The binder, a nanobody, covers a patch of strands, loops and a helix end on an RNA-binding protein from Eubacteriales. Nothing here was measured: every structure and every effect on binding is a model's prediction.

Target sequence: MASVQPYEIVLSLAGHDKGNLFCVIGAEGDFLLLADGKERKLDAPKRKRMKHVRGVGTSAHPAIARLQRGEPVTDRALRQALAAFRVSDPDRRRQSSCRKKI

Starting nanobody: QVQLQESGGGLVQAGGSLRLSCAASGTIPRFLAMGWYRQAPGKQREWVAGINYEGNPYYADFVKGRFTISRDNAKNTVFLQMNSLKPEDTAVYYCNRTVGFGPNSRGPWGKGTQVTVSS

Folding the sequences together gives this model.
Amino acid sequence: MASVQPYEIVLSLAGHDKGNLFCVIGAEGDFLLLADGKERKLDAPKRKRMKHVRGVGTSAHPAIARLQRGEPVTDRALRQALAAFRVSDPDRRRQSSCRKKI
Amino acid sequence: QVQLQESGGGLVQAGGSLRLSCAASGTIPRFLAMGWYRQAPGKQREWVAGINYEGNPYYADFVKGRFTISRDNAKNTVFLQMNSLKPEDTAVYYCNRTVGFGPNSRGPWGKGTQVTVSS
Repeated sequence: MASVQPYEIVLSLAGHDKGNLFCVIGAEGDFLLLADGKERKLDAPKRKRMKHVRGVGTSAHPAIARLQRGEPVTDRALRQALAAFRVSDPDRRRQSSCRKKI
Repeated sequence: QVQLQESGGGLVQAGGSLRLSCAASGTIPRFLAMGWYRQAPGKQREWVAGINYEGNPYYADFVKGRFTISRDNAKNTVFLQMNSLKPEDTAVYYCNRTVGFGPNSRGPWGKGTQVTVSS
């Protein structure tokens, strides 16, 4: 079981969204509530078991700081945070480059 | 569908206190960041306070120190203890999530609860 921190960026390990990055925006029992501001918007997060994700880092992006503080956060701001995360992480850049190559 | 039921407002003299409650259900998952917003007559709705899913509270600068937000996750209920109320706090108070949502969002919004502070 990967130890996943609140508001951490996680990688999906299983299912149709395998390989996608999400931000943890909530938790309930053994499930995490995940959003990326695009396929899973903040108002309709994906509910996924902790064992099906891996924590891949934290983000200092202002949108994540607002999430942590319970301040209003938009889907656009979250998309920007995840895009910035992909660029700054070599492993995530490789995955993002494959998806965006294009 | 989102269901938001705000209550606890009323008429109070300046310096007084009120405790607002918000029951959230429907499509709002438990343990999301929640917040209070307010709208005074003729003004834009504004964020007042928020509480993240870990239970840590945060406040807009204008209310810090006078209000306390809290939550009861078992009941999916959020509270706002309002102390040292001033006439400028007069507004309709609304609760909602803060993730994917903000004061300018179209909705859904609850009916809100009226707080009126007389001098």

Residues are numbered sequentially along each chain, not by an antibody scheme, and belong to the binder unless marked as the target's.

## Round 1

Q: What is the predicted binding consequence of Phe31 to Gly with Thr98 to Val?

A: Decline. Phe31 in CDR1 rests against target Ala27 and Glu28, while Thr98 in CDR3 hydrogen-bonds to the backbone of target Gly70. The variant cannot be placed reliably; losing either the ring or the hydroxyl could be responsible.

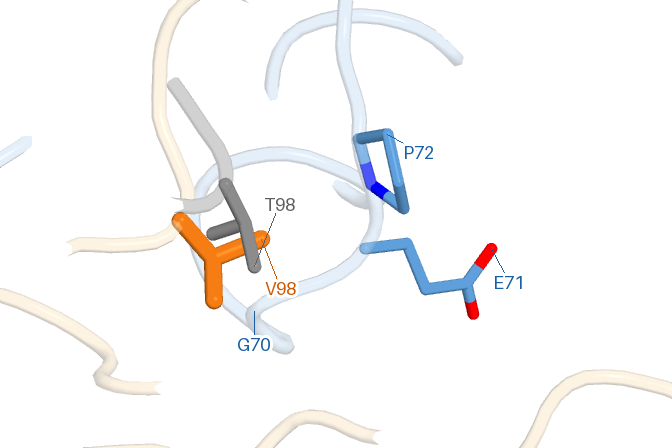
Thr98 to Val near target Gly70, Glu71 and Pro72, with the old side chain gray, the new one orange and target residues blue. Each close-up shows one of several predicted models, with close polar atoms joined by dashes; the discussion ignores those that don't recur across predictions.

## Round 2

Q: Would Phe31 to Trp with Phe101 to Tyr hurt binding?

A: No, it should help, and both swaps carry forward. The binder shifts, and the larger Trp31 ring spreads across target Gln5, Pro6, Val24, Gly26, Ala27 and Leu32, while its backbone bonds to target Tyr7. Tyr101 in CDR3 adds contact with target Pro72, and Arg30 gains a backbone bond to target Ala27. Broader burial probably outweighs lost contacts with target Ile25 and Gln68.

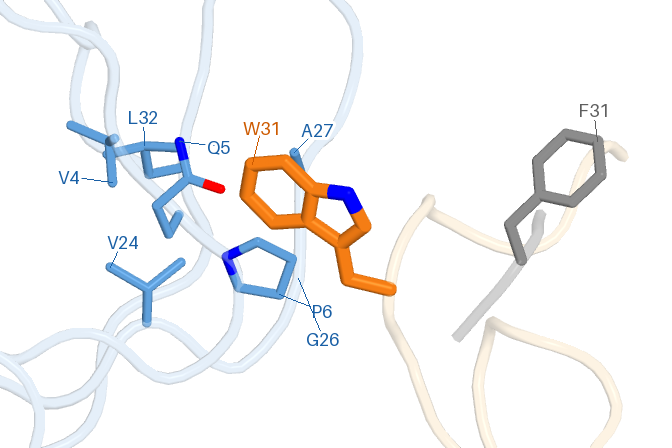
Phe31 to Trp near target Pro6, Val24 and Ala27, with the old binder laid onto the new pose.

## Round 3

Q: Any predicted binding penalty from Thr98 to Gly with Gly100 to Leu?

A: Yes, a large one. Position 98 loses its snug contact with target Gly70, and Leu100 only grazes target Leu42, Pro72 and Val73. The leucine seems to add bulk without finding a seat.

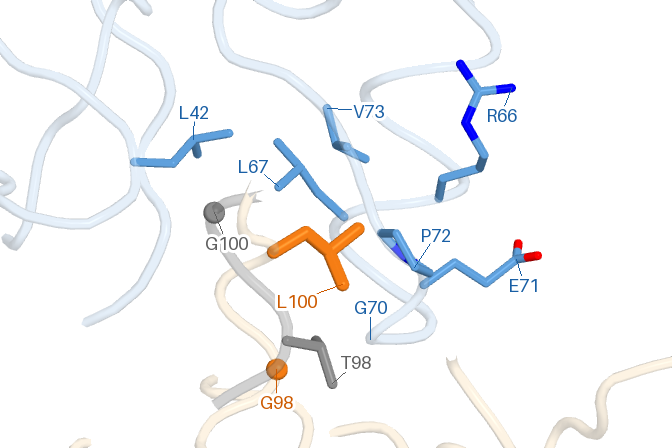
Thr98 to Gly and Gly100 to Leu near target Leu42, Gly70 and Val73.

## Round 4

Q: Would you keep or drop Asn52 to Ser, Val99 to Gly, Gly100 to Leu and Asn104 to Asp?

A: Keep them; predicted binding improves, making this the best design so far. Gly99 gives up valine's contacts with target Ile25 and Leu42, but Leu100 now settles against target Asp43, and Thr98 bonds to the backbone of target Leu67. Position 52 in CDR2 still just brushes target Gln68, and 104 makes no lasting contact. Glycine may let CDR3 accommodate the leucine, though no swap is isolated.

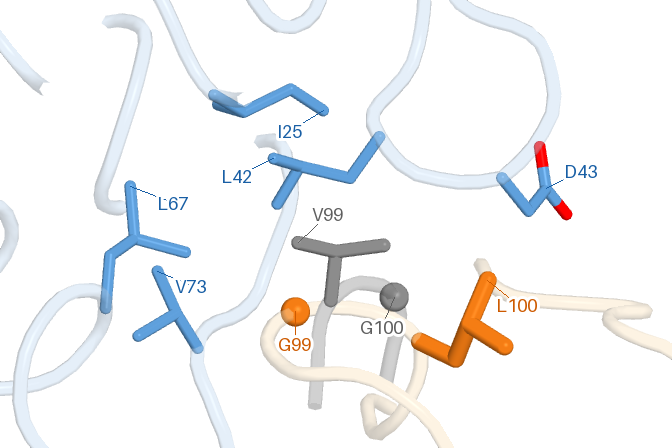
Val99 to Gly and Gly100 to Leu near target Ile25, Leu42 and Asp43.

## Round 5

Q: What verdict describes the modelled effect on binding of Trp31 to Gln with Gly99 to His?

A: Decline, and a steep one. No dependable pose emerges. Glutamine lacks the broad ring that covers target Pro6 and Val24, and histidine may crowd the space beside target Leu67 and Val73.

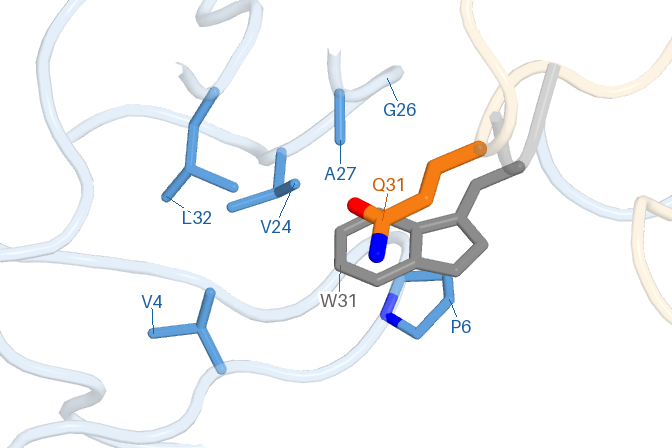
Trp31 to Gln near target Pro6, Val24 and Leu32.

## Round 6

Q: Would Pro29 to Ile, Leu32 to Ile, Thr98 to Gly and Leu100 to Ala weaken the binder's hold?

A: Yes, they are predicted to. Ile32 reaches target Gly26, but position 29 leaves target Glu28 and Leu33, and Arg30 lets go of target Ala27. In CDR3, the bond to target Leu67 and the contact with target Asp43 disappear. Both loops appear to loosen.

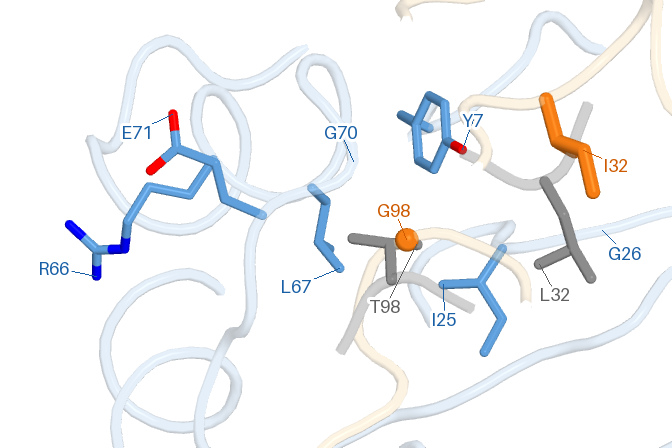
Thr98 to Gly and Leu32 to Ile near target Gly26, Leu67 and Gly70.

## Round 7

Q: Is there a binding cost to Thr98 to Gly with Tyr101 to Ile?

A: None; the prediction is a bonus, and both swaps are kept. Tyr101 leans on target Pro72, whereas branched, nonpolar Ile101 also meets target Val73 and Thr74. Position 98 loses its bond to target Leu67, but Gly99 now pairs its backbone with target Gly70 and Val73. Gly98 also featured in two setbacks, so its value probably depends on its neighbours.

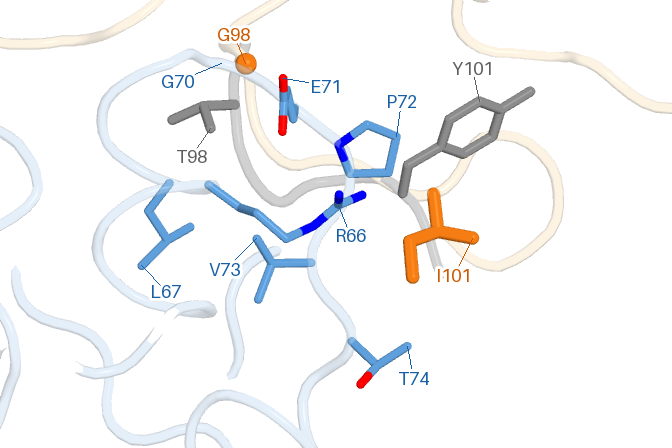
Tyr101 to Ile and Thr98 to Gly near target Gly70, Pro72, Val73 and Thr74.

## Round 8

Q: Keep or drop Pro29 to Val with Gly107 to Arg?

A: Drop them; predicted binding suffers. Val29 preserves proline's contacts with target Glu28 and Leu33, while Arg107 forms no lasting salt bridge with target Asp43, which the glycine skimmed. Gly99 trades its backbone bond with target Val73 for one with target Glu71. These small changes do not clearly explain the loss.

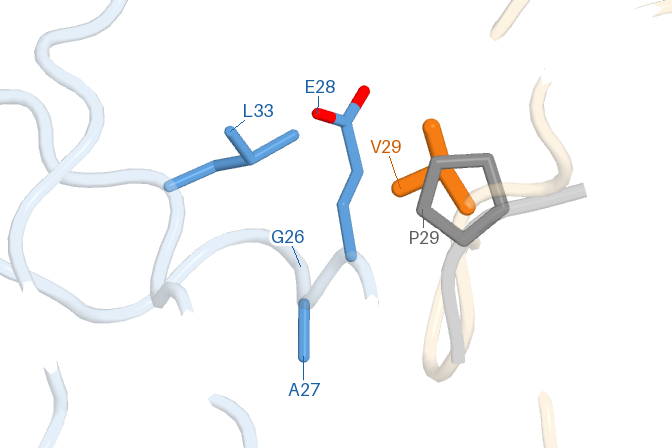
Pro29 to Val near target Glu28 and Leu33.

## Round 9

Q: How does predicted binding respond to Trp31 to Ile with Leu100 to Val?

A: Decline, by a wide margin. Ile31 holds none of tryptophan's contacts, and Val100 leaves target Asp43. Gly99 also loses its bond to target Gly70. Being hydrophobic seems insufficient without the size and shape to reach the surface.

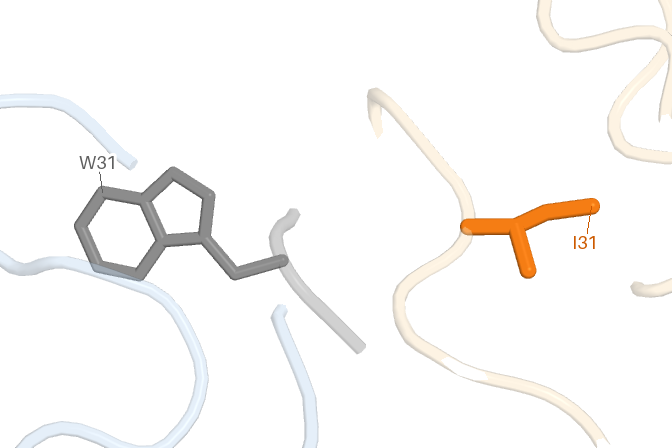
Trp31 to Ile, with the old binder laid onto the new pose and no target residue close enough to draw.

## Round 10

Q: Would Arg30 to Pro with Gly99 to Glu hurt how the binder sticks?

A: Yes, severely in the prediction, which finds no trustworthy pose. Both original residues bond through their backbones, Arg30 to target Ala27 and Gly99 to target Gly70 and Val73. Proline has no backbone NH to donate, and glutamate may push a charge into largely nonpolar surroundings.

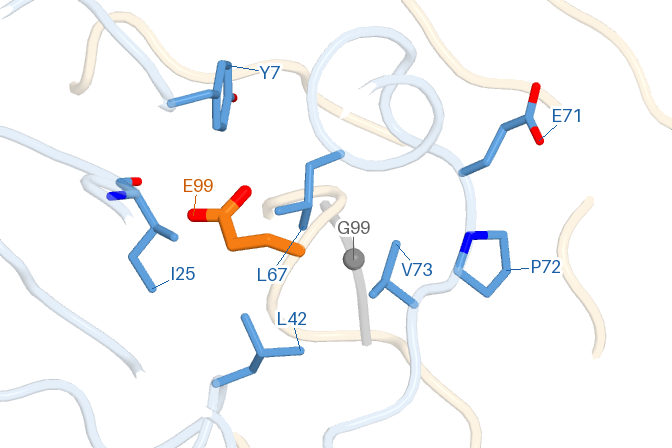
Gly99 to Glu near target Ile25, Leu42, Leu67 and Val73.

## Round 11

Q: Any penalty from Arg30 to Met with Ala33 to Ser?

A: Yes, a heavy predicted one. Met30 keeps the backbone bond to target Ala27 but no longer lies against it. Ala33 in CDR1 bonds to target Tyr7 through its backbone; Ser33 bonds to that tyrosine and to the backbone of target Leu67 and Gln68. However, Trp31 slides from target Pro6, Tyr7 and Val24 toward target Ile25, Leu33 and Pro45, which may cost more than the new bonds repay.

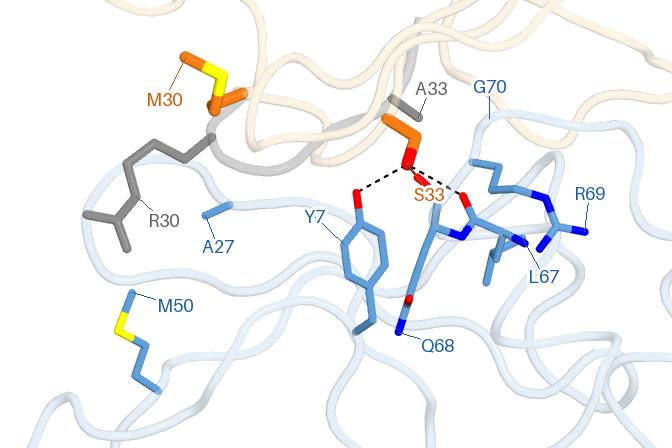
Ala33 to Ser and Arg30 to Met near target Tyr7, Ala27, Leu67 and Gln68.

## Round 12

Q: Would you keep Arg30 to Gly with Arg97 to Phe?

A: Drop them; modelled binding falls sharply. Gly30 retains only the backbone bond to target Ala27. Phenylalanine cannot replace the hydrogen bonds from Arg97 to the backbone of target Leu42 and Asp43. Gly99, Leu100 and Ile101 also lose contacts, suggesting that Arg97 helps position CDR3.

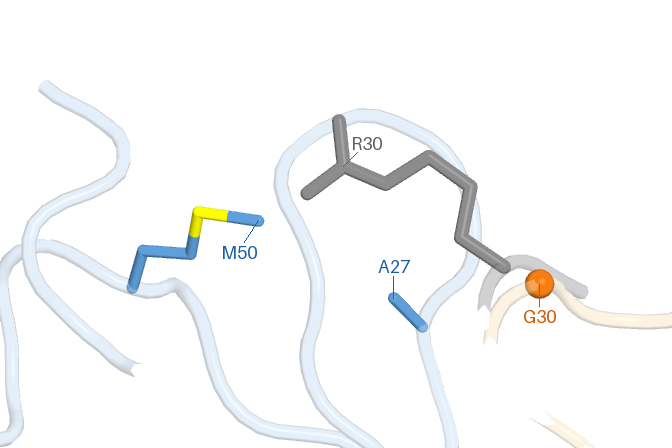
Arg30 to Gly near target Ala27 and Met50.

## Round 13

Q: Which word sums up predicted binding after Ile28 to Pro, Pro29 to Ile, Leu100 to Ala and Ile101 to Trp?

A: Decline, a large one. Position 28 stays off the target, Ile29 loses proline's contacts, and the backbone bonds of Arg30 and Trp31 go. Ala100 scarcely reaches target Asp43, and Trp101 keeps only target Pro72. Asp104 also approaches target Asp75, where like charges may repel.

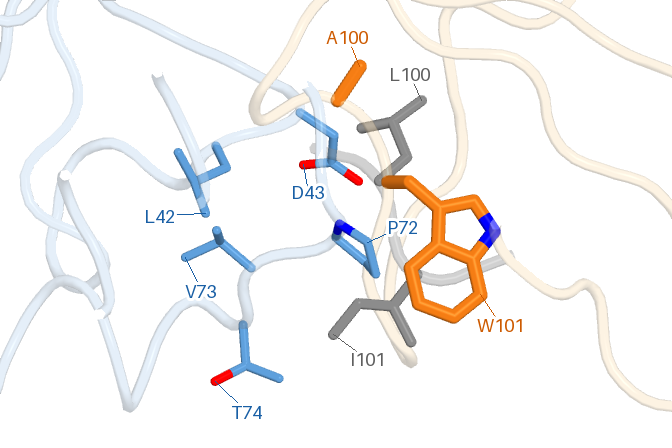
Ile101 to Trp and Leu100 to Ala near target Asp43, Pro72 and Thr74.

## Round 14

Q: Would Ile51 to Pro, Tyr58 to Ile, Gly98 to Tyr and Ser105 to Asn harm binding?

A: Yes, they are predicted to hurt badly, leaving the pose uncertain. In CDR2, Tyr58 lies against target Arg69, which Ile51 brushes; Gly98 and Ser105 skim target Gly70 and Asp43, respectively. A lost ring, a proline-distorted strand or crowding at 98 could each contribute.

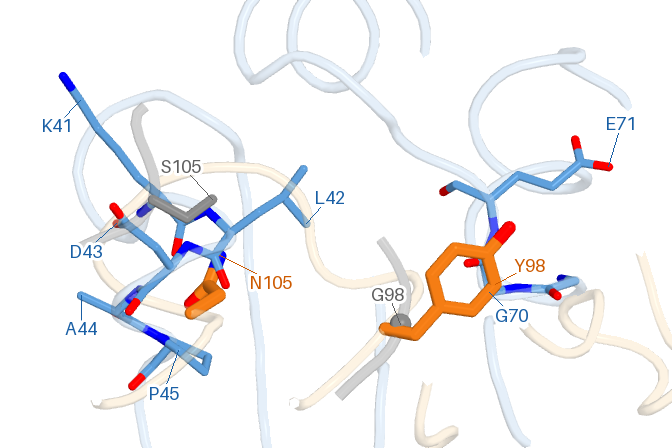
Gly98 to Tyr and Ser105 to Asn near target Asp43 and Gly70, with the variant laid onto the earlier design's pose.

## Round 15

Q: Does Ala33 to Leu with Arg106 to Tyr carry a binding penalty?

A: Yes, a large one is predicted, and no clear docking position remains. Leucine may be too bulky where Ala33 bonds to target Tyr7, and neutral tyrosine cannot reproduce the salt bridge from Arg106 in CDR3 to target Asp43.

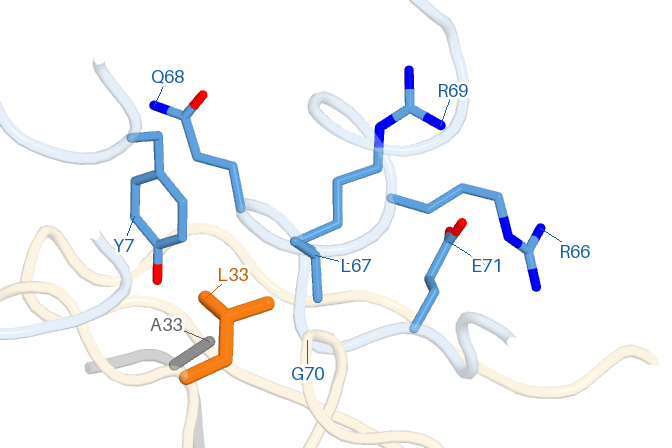
Ala33 to Leu near target Tyr7, Leu67 and Gln68, with the variant laid onto the earlier design's pose.

## Round 16

Q: Keep or drop Arg30 to Leu, Gly50 to Ile, Tyr58 to Trp and Gly98 to Glu?

A: Drop them; predicted binding is far poorer, with no credible pose. Arg30 and Tyr58 had rested against target Ala27 and Arg69, respectively. Gly50 in CDR2 and Gly98 both sit near target Gly70, where larger side chains may not fit.

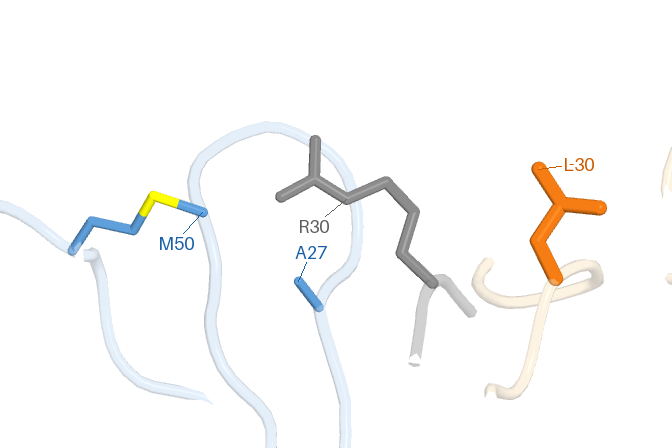
Arg30 to Leu near target Ala27 and Met50, with the variant laid onto the earlier design's pose.

## What this target wants

The overall best comes from round 7 and carries Trp31, Ser52, Gly98, Gly99, Leu100, Ile101 and Asp104. It has a confidently modelled interface and is predicted to bind far better than the start.

Final nanobody: QVQLQESGGGLVQAGGSLRLSCAASGTIPRWLAMGWYRQAPGKQREWVAGISYEGNPYYADFVKGRFTISRDNAKNTVFLQMNSLKPEDTAVYYCNRGGLIGPDSRGPWGKGTQVTVSS

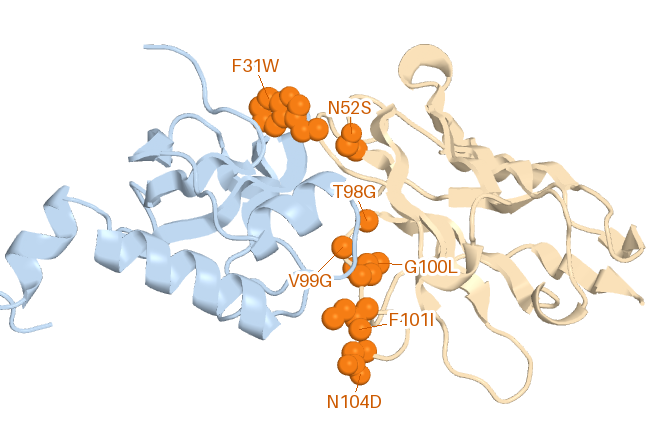
The whole final complex, with the target pale blue, the binder pale orange and side chains that differ from the start as orange spheres.

Because swaps always came in groups, individual preferences are inferences. In CDR1, the predictions favor a broad tryptophan at 31 over target Pro6, Val24 and Gly26, flanked by Pro29, Arg30 and a small Ala33, with backbone bonds to target Tyr7 and Ala27. Aromatic side chains fill out the interface: Tyr53 at target Pro6 and Tyr7, Tyr58 at target Arg69, and framework Trp47 at target Glu71 and Pro72.

In CDR3, they favor glycines at 98 and 99, letting the backbone pair with target Gly70 and Val73, and a branched, nonpolar Ile101 along target Pro72 to Thr74. Around target Asp43, they favor Leu100 for packing, Arg97 for hydrogen bonds and Arg106 for a salt bridge.

They argue against shrinking 31 or 100, placing bulky or charged side chains at 33, 98 or 99, and replacing the arginines at 30, 97 and 106.